The starting design was a 118-residue nanobody that sat against a mostly helical patch of a bacterial DUF4180 domain-containing protein, using its CDR3 loop and several framework residues.

Target sequence: MNITVNEKDGSRVAVISSDSLIIKNVDDALDLLADVHYNHGCDKMLVRKENIVEDFFELSTRLAGEILQKYTNYQMAIAIVGEFGSYNSKSLNDFIYECNQGKKIVFRSTEEEALEALHSID

Starting nanobody: EVQLVESGGGLVQPGRSLTLSCAASGFTISDYSSGWYRQAPGKQRELVAAIRGSSTNYADSVKGRFTISRDNAKNSIYLQMNSLRPEDTALYYCAAYKVGEGRLYDYWGQGTQVTVSS

In silico complex, binder last:
């Protein structure tokens, strides 16, 4: 796993790169949040869909709800980059739409769009 | 009670060395990720050096000059600061964090002042 910092006008985004799963459960997500915050000085992160366990995108597991509530509680903004239409899930599509109406939890198709969204926060 | 207590700060001339110590009580420091952070007046707090297990991480501004270490028998971490510069002037904090059972645990010391000046 590699973490680089993208900086624009004082806004700092931790860009997460890995060939493997990073977020498999709540504790993994909090480990990443703590690393981003304590070791990289960031309160915004960009994660690729491929680095998140598929159960996250199955809302009936409640994994997305729990992880994203923890991220909200610890004031960590997150963008998830990937293609989400292939799941063919109305509940996931509705969830993504609801998140994307705000600023702190966003789903985007490209890293460039995700960075733009994250750097627009406060 | 859980505590982190920093010591070893002071006034030193540029180019000199200083060693900071952080003694943990009420918990086992080696079970945590831990490190040193600093805050200069009017600036945000920043990472200086971190240690977890055998892995270490350093801010670019201190690489090659500062060394973090841990002594498990003394339940302490240390920061060896060599070739000090005026821009290293700051309040230096020790902190430790751990994740478990859906929670983030963290502890912070009160800080020790390092002033690098002629």
């Amino acid at each position: 796993m590699n973490i680089t910092v993208n900086e624009k006008d004082g806004s700092r985004v931790a860009v997460i790169s890995s060939d493997s799963l990073i977020i498999k459960n709540v504790d993994d997500a909090l480990d990443l949040l703590a690393d981003v915050h304590y070791n990289h000085g960031c309160d915004k992160m960009l994660v690729r869909k491929e680095n998140i366990v598929e159960d996250f995108f199955e809302l009936s597991t409640r994994l997305a709800g729990e992880i994203l509530q923890k991220y909200t509680n610890y004031q960590m903004a997150i963008a998830i980059v990937g293609e989400f239409g292939s799941y063919n899930s109305k509940s996931l599509n509705d969830f993504i739409y609801e998140c994307n109406q705000g600023k702190k939890i966003v789903f985007r198709s490209t890293e460039e769009e995700a960075l733009e969204a994250l750097h627009s926060i406060d | 009670e859980v505590q982190l207590v920093e010591s070893g700060g002071g006034l030193v001339q540029p180019g000199r060395s200083l060693t900071l110590s952080c003694a943990a009580s009420g918990f086992t420091i080696s079970d945590y990720s831990s490190g040193w952070y600093r805050q200069a007046p009017g600036k945000q707090r920043e990472l200086v050096a971190a240690i977890r297990g055998s892995s270490t991480n350093y801010a670019d501004s201190v690489k090659g000059r500062f060394t973090i270490s841990r002594d498990n028998a003394k339940n302490s971490i240390y920061l060896q600061m060599n070739s000090l510069r005026p821009e290293d002037t700051a309040l230096y904090y020790c902190a430790a964090y751990k994740v478990g059972e859906g929670r983030l645990y963290d502890y912070w010391g009160q800080g020790t002042q390092v002033t690098v000046s002629s």

Residues are numbered sequentially along each chain, not by an antibody scheme. All structures were predicted, and the binding outcomes were computed from them, not measured.

The binder's Tyr37, Tyr97, Leu104, Asp106 and Trp108 gathered around target Tyr38. Binder Tyr97 also lay against target Ala34 and hydrogen-bonded to Asn39. Further along, binder Val99 rested on target Asp27, Leu30 and Asp31, while the CDR3 backbone hydrogen-bonded to target Asp27, Lys70 and Tyr74.

## Candidate 1

The predicted effect of Tyr97→Gly, Val99→Ile and Leu104→Arg on binding was strongly detrimental. The original side chains had covered the target from Asp27 to Asn39, along with Tyr74, and the variant could not be placed reliably. Removing a ring and putting charge into a hydrophobic contact may both have contributed.

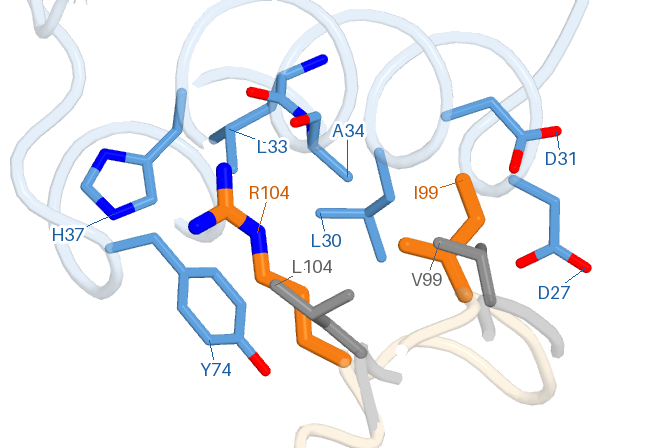
Leu104→Arg and Val99→Ile laid onto the earlier pose, with old side chains gray, new ones orange and target residues, including Asp27, Leu30 and Tyr74, blue. The close-ups each come from a single predicted structure, whose polar contacts are dashed; some don't hold up in repeat predictions, and the text doesn't count them.

## Candidate 2

The computed binding call for Ala50→Leu with Tyr97→Asp was a large loss. Binder Ala50 had only grazed target Asn39, whereas Tyr97 had been central, and no dependable pose emerged. Aspartate probably made a poor substitute for a ring on this acidic helix, though leucine may also have crowded the interface.

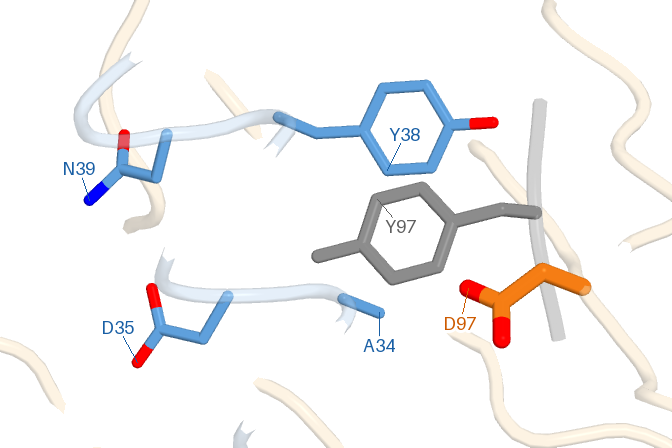
Tyr97→Asp beside target Ala34, Asp35, Tyr38 and Asn39.

## Candidate 3

The mutant carrying Gly102→His, Arg103→Trp and Leu104→Ile was expected to bind less avidly than the best design so far. Ile104 traded target Tyr38 for Leu30 and Ala34, and Trp103 made only glancing contact. Binder positions 99, 101 and 102 all let go of target Asp27, suggesting a disturbed loop tip.

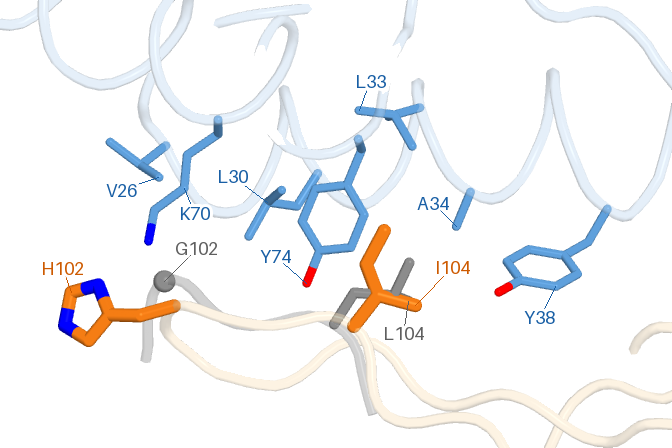
Leu104→Ile and Gly102→His near target Leu30, Ala34, Lys70 and Tyr74.

## Candidate 4

With the binder replacements Asp31→Glu and Arg52→Lys, the predicted strength of binding grew. Arg52 had merely brushed the target's Asp31, but Lys52 formed a salt bridge with target Asp35 and leaned on Asn39. Binder position 31 made no lasting contact in either form, so the new charge pair was the likelier cause. Both replacements were carried forward.

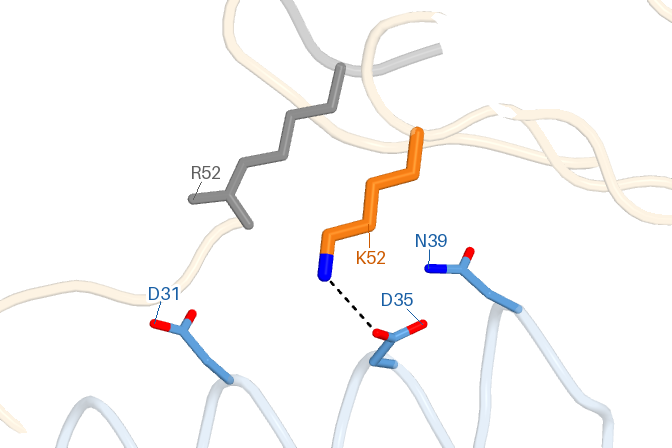
Arg52→Lys facing target Asp31, Asp35 and Asn39.

## Candidate 5

In this binder, Asn57→Thr, Gly100→Ile and Arg103→Gly reduced modelled binding. Asn57 had hydrogen-bonded to the backbone of target Asn39, a bond the shorter threonine perhaps could not reach. Binder positions 100 and 103 had scarcely met the target, but moving glycines may have reshaped the loop. Binder Lys52 also lost its bridge to target Asp35.

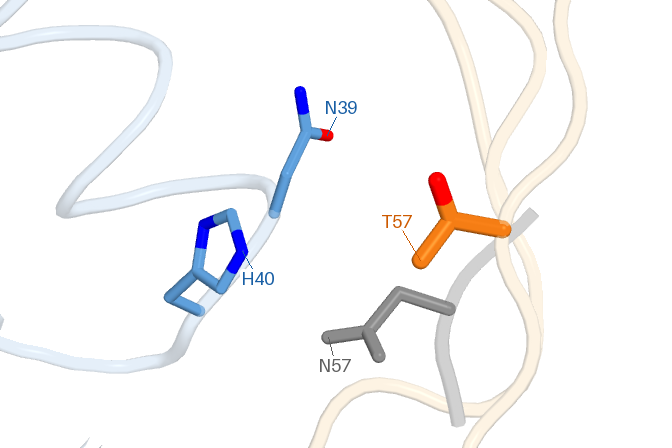
Asn57→Thr next to target Asn39 and His40.

## Candidate 6

Incorporating Tyr97→Phe and Asp106→Phe was predicted to reduce affinity sharply. Both new rings lay against target Tyr38, but Phe97 lacked the hydroxyl to bond with target Asn39. The binder's Lys52 salt bridge and Trp108 packing also disappeared. The damage could not be assigned to either replacement alone.

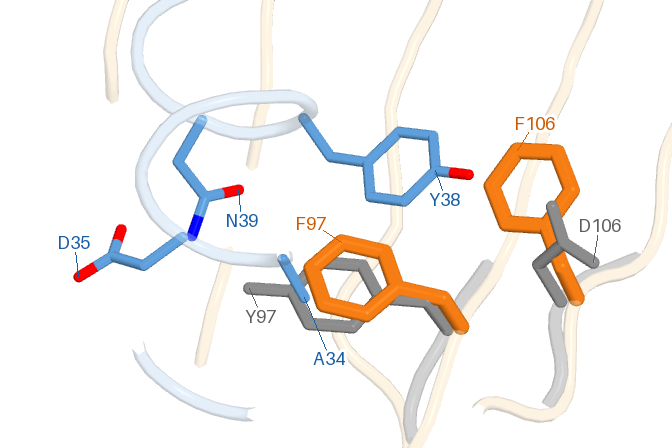
Tyr97→Phe and Asp106→Phe with target Ala34, Tyr38 and Asn39.

## Candidate 7

The modelled effect of Val99→Tyr, Arg103→Tyr and Leu104→Val was severely detrimental. Val99 had fitted against target Asp27, Leu30 and Asp31, and Leu104 against target Tyr38 and Tyr74. Tyrosine may have been too large for the first site and valine too short for the second, but there was no trustworthy pose to check.

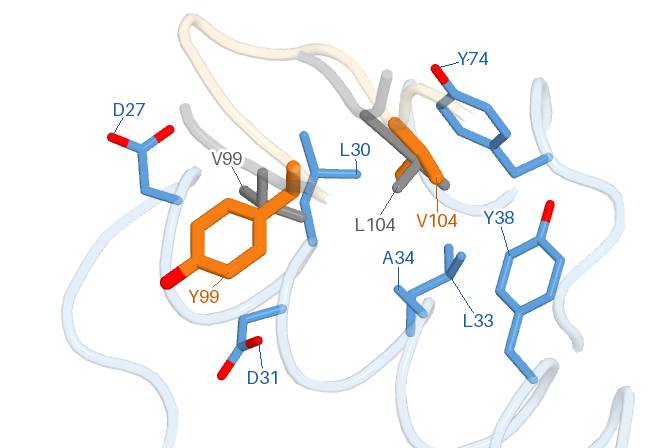
Leu104→Val and Val99→Tyr among target Asp27, Leu30, Tyr38 and Tyr74.

## Candidate 8

For Lys52→Arg with Tyr97→His, the predicted binding call was a loss. Arginine gave up the bridge to target Asp35, and histidine kept target Tyr38 but left Ala34 and Asn39. Binder Leu47, Ala50 and Asn57 also lost contacts around target Asn39 and His40, as though that whole edge had loosened.

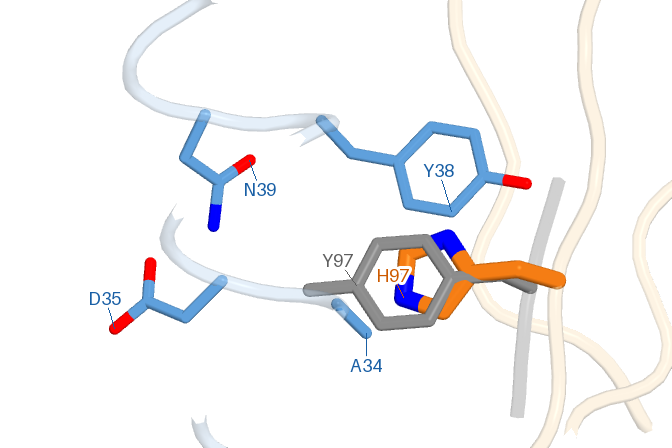
Tyr97→His alongside target Ala34, Asp35, Tyr38 and Asn39.

## Candidate 9

The Lys52→Arg and Tyr97→Ala mutant was expected to bind far less avidly than the best design so far. Arginine did bridge to target Asp35 here, but Ala97 touched only target Tyr38, and the nanobody shifted position. The surviving salt bridge pointed to the missing tyrosine as the larger problem.

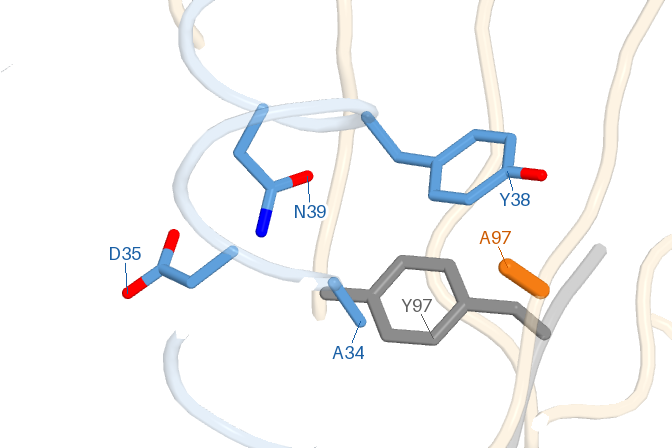
Tyr97→Ala near target Ala34, Asp35, Tyr38 and Asn39.

## Candidate 10

For the Asp106→Leu variant, the computed strength of binding grew. Leucine gave up the hydrogen bond to target Tyr38 but still packed against it, and binder Lys52 gained a salt bridge to target Asp31. A medium-sized, uncharged side chain plausibly suited an aromatic ring on an acidic surface better than aspartate did. The replacement was kept.

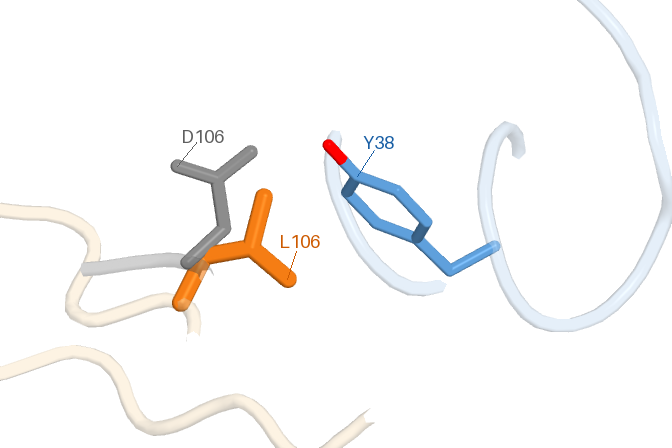
Asp106→Leu against target Tyr38.

## Candidate 11

Together, Ala50→His and Gly102→Arg greatly reduced predicted binding. His50 added a hydrogen bond to target Asn39, while Arg102 reached target Val26 and formed a salt bridge with Glu66. However, binder Lys52 lost its bridges to target Asp31 and Asp35, and binder Leu47 left target His40. The new contacts were apparently worth less than those displaced.

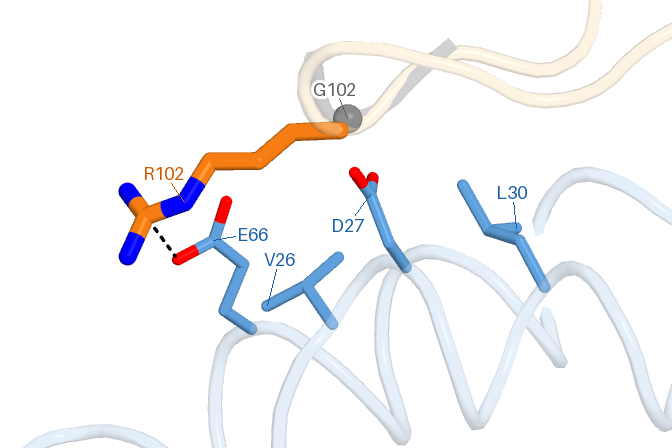
Gly102→Arg with target Val26, Asp27, Leu30 and Glu66.

## Candidate 12

Introducing Tyr97→His and Gly100→Ser was expected to lower affinity substantially. Histidine stayed on target Ala34 and Tyr38 without the hydrogen bond to Asn39, and binder Lys52 lost its bridge to target Asp31. Serine, like glycine, only skimmed target Asp27, so the contacts left its role unclear.

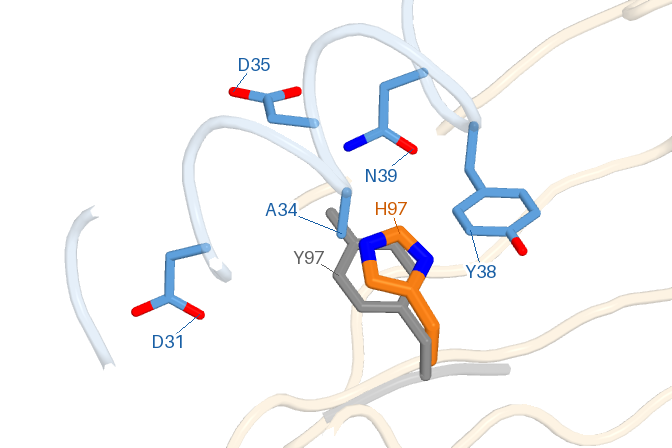
Tyr97→His beside target Asp31, Ala34, Tyr38 and Asn39.

## Candidate 13

The predicted effect of Tyr105→Asn on binding was about neutral. Neither side chain engaged the target consistently, which probably explained the tolerance, although neighboring Leu104 picked up contact with target Ala34. The best design so far stayed unchanged.

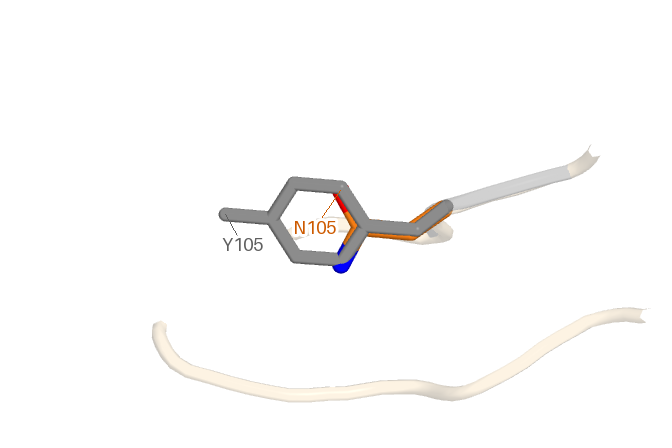
Tyr105→Asn, with no target residue near enough to draw.

## Candidate 14

The computed binding call for Glu101→Asp, Leu104→Ile and Tyr105→Asn was a gain. Leu104 had by then rested only on target Tyr74, whereas isoleucine also covered target Leu30 and Ala34. Asp101 preserved the backbone bond to target Asp27, and Asn105 stayed unengaged. Fuller hydrophobic packing was the likeliest explanation, though isoleucine was never tested alone. All three replacements were carried forward.

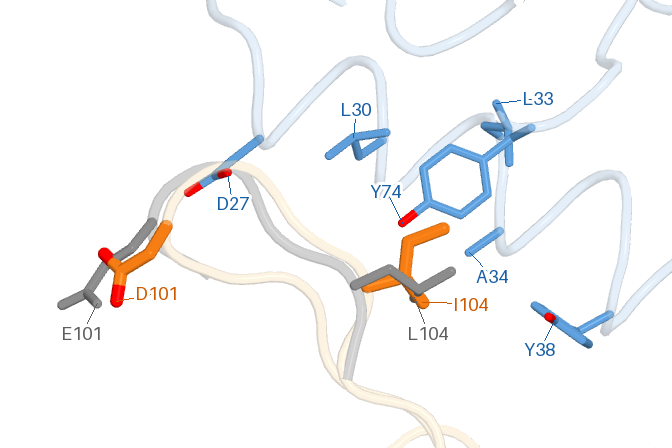
Leu104→Ile and Glu101→Asp near target Asp27, Leu30, Ala34 and Tyr74.

## Candidate 15

The mutant with Lys52→Asn and Tyr97→His was predicted to bind much less avidly than the best design so far. Neutral asparagine could not sustain the salt bridges to target Asp31 and Asp35, and histidine dropped the bond to target Asn39. New hydrogen bonds from binder Ser33 and the Ile104 backbone evidently did not compensate.

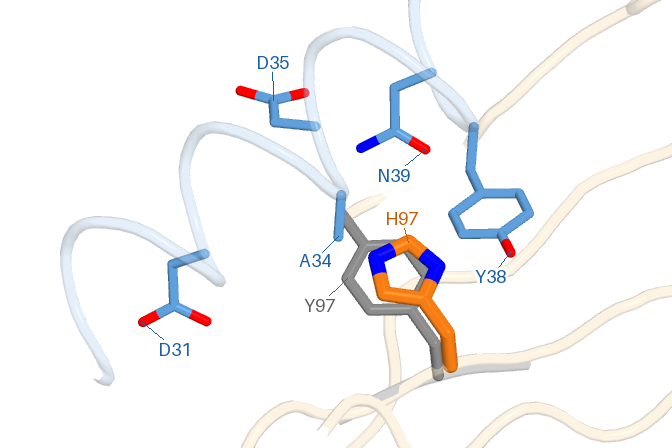
Tyr97→His facing target Asp31, Asp35, Tyr38 and Asn39.

## Candidate 16

With Tyr97→His alone, the modelled strength of binding shrank. The smaller ring still met target Ala34 and Tyr38 but made no hydrogen bond to Asn39, and binder Lys52 and Ile104 lost some packing. This isolated the value of the tyrosine, which probably lay in its reach and its hydroxyl.

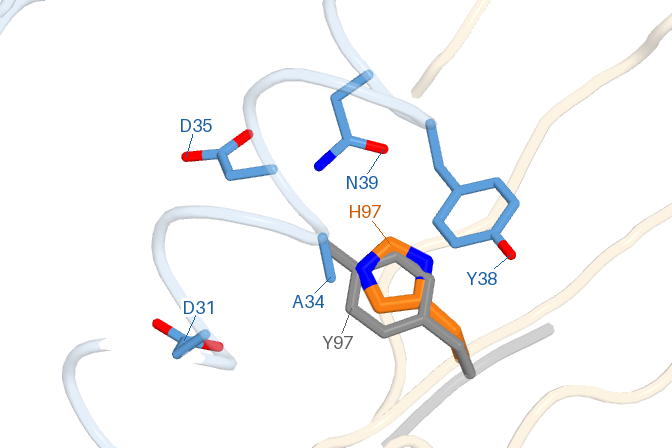
Tyr97→His with target Ala34, Tyr38 and Asn39.

## The resulting design

The best design overall was candidate 14: EVQLVESGGGLVQPGRSLTLSCAASGFTISEYSSGWYRQAPGKQRELVAAIKGSSTNYADSVKGRFTISRDNAKNSIYLQMNSLRPEDTALYYCAAYKVGDGRINLYWGQGTQVTVSS

It carried the binder replacements Asp31→Glu, Arg52→Lys, Glu101→Asp, Leu104→Ile, Tyr105→Asn and Asp106→Leu. Its interface was modelled with confidence, and its predicted binding was far better than that of the starting design.

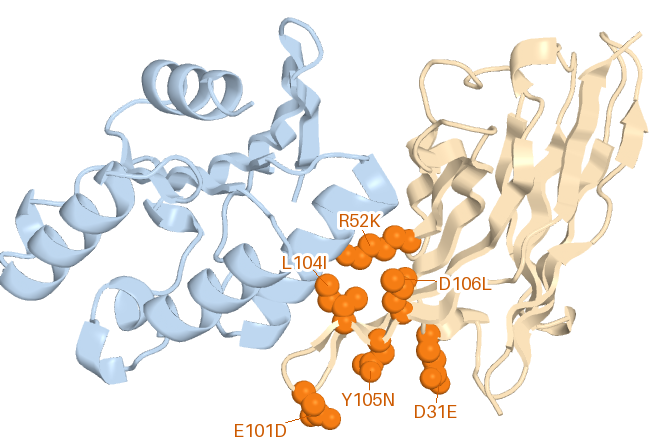
The whole final complex, with the target pale blue, the binder pale orange and side chains that differ from the start as orange spheres.

## What the target favored

The predictions favored aromatic and aliphatic packing around target Tyr38, supplied by binder Tyr37, Tyr97 and Leu106. Tyr97 also hydrogen-bonded to target Asn39, and every candidate that replaced it fared worse, although only histidine was tested alone. Beside this core, the predictions preferred lysine at binder position 52, facing target Asp31 and Asp35, and retained binder Asn57 against the backbone of target Asn39.

In CDR3, the favored design had compact, branched side chains, Val99 and Ile104, around target Leu30, with the backbone of binder Asp101 and Gly102 holding target Asp27. Binder position 105 tolerated change.

The changes to avoid, on these predictions, were removing Tyr97, losing the positive charge at position 52, and adding bulk at binder positions 50, 99 or 102, though the latter two lessons came only from combined replacements. Extra contacts did not pay when they came at the expense of the Lys52 salt bridges.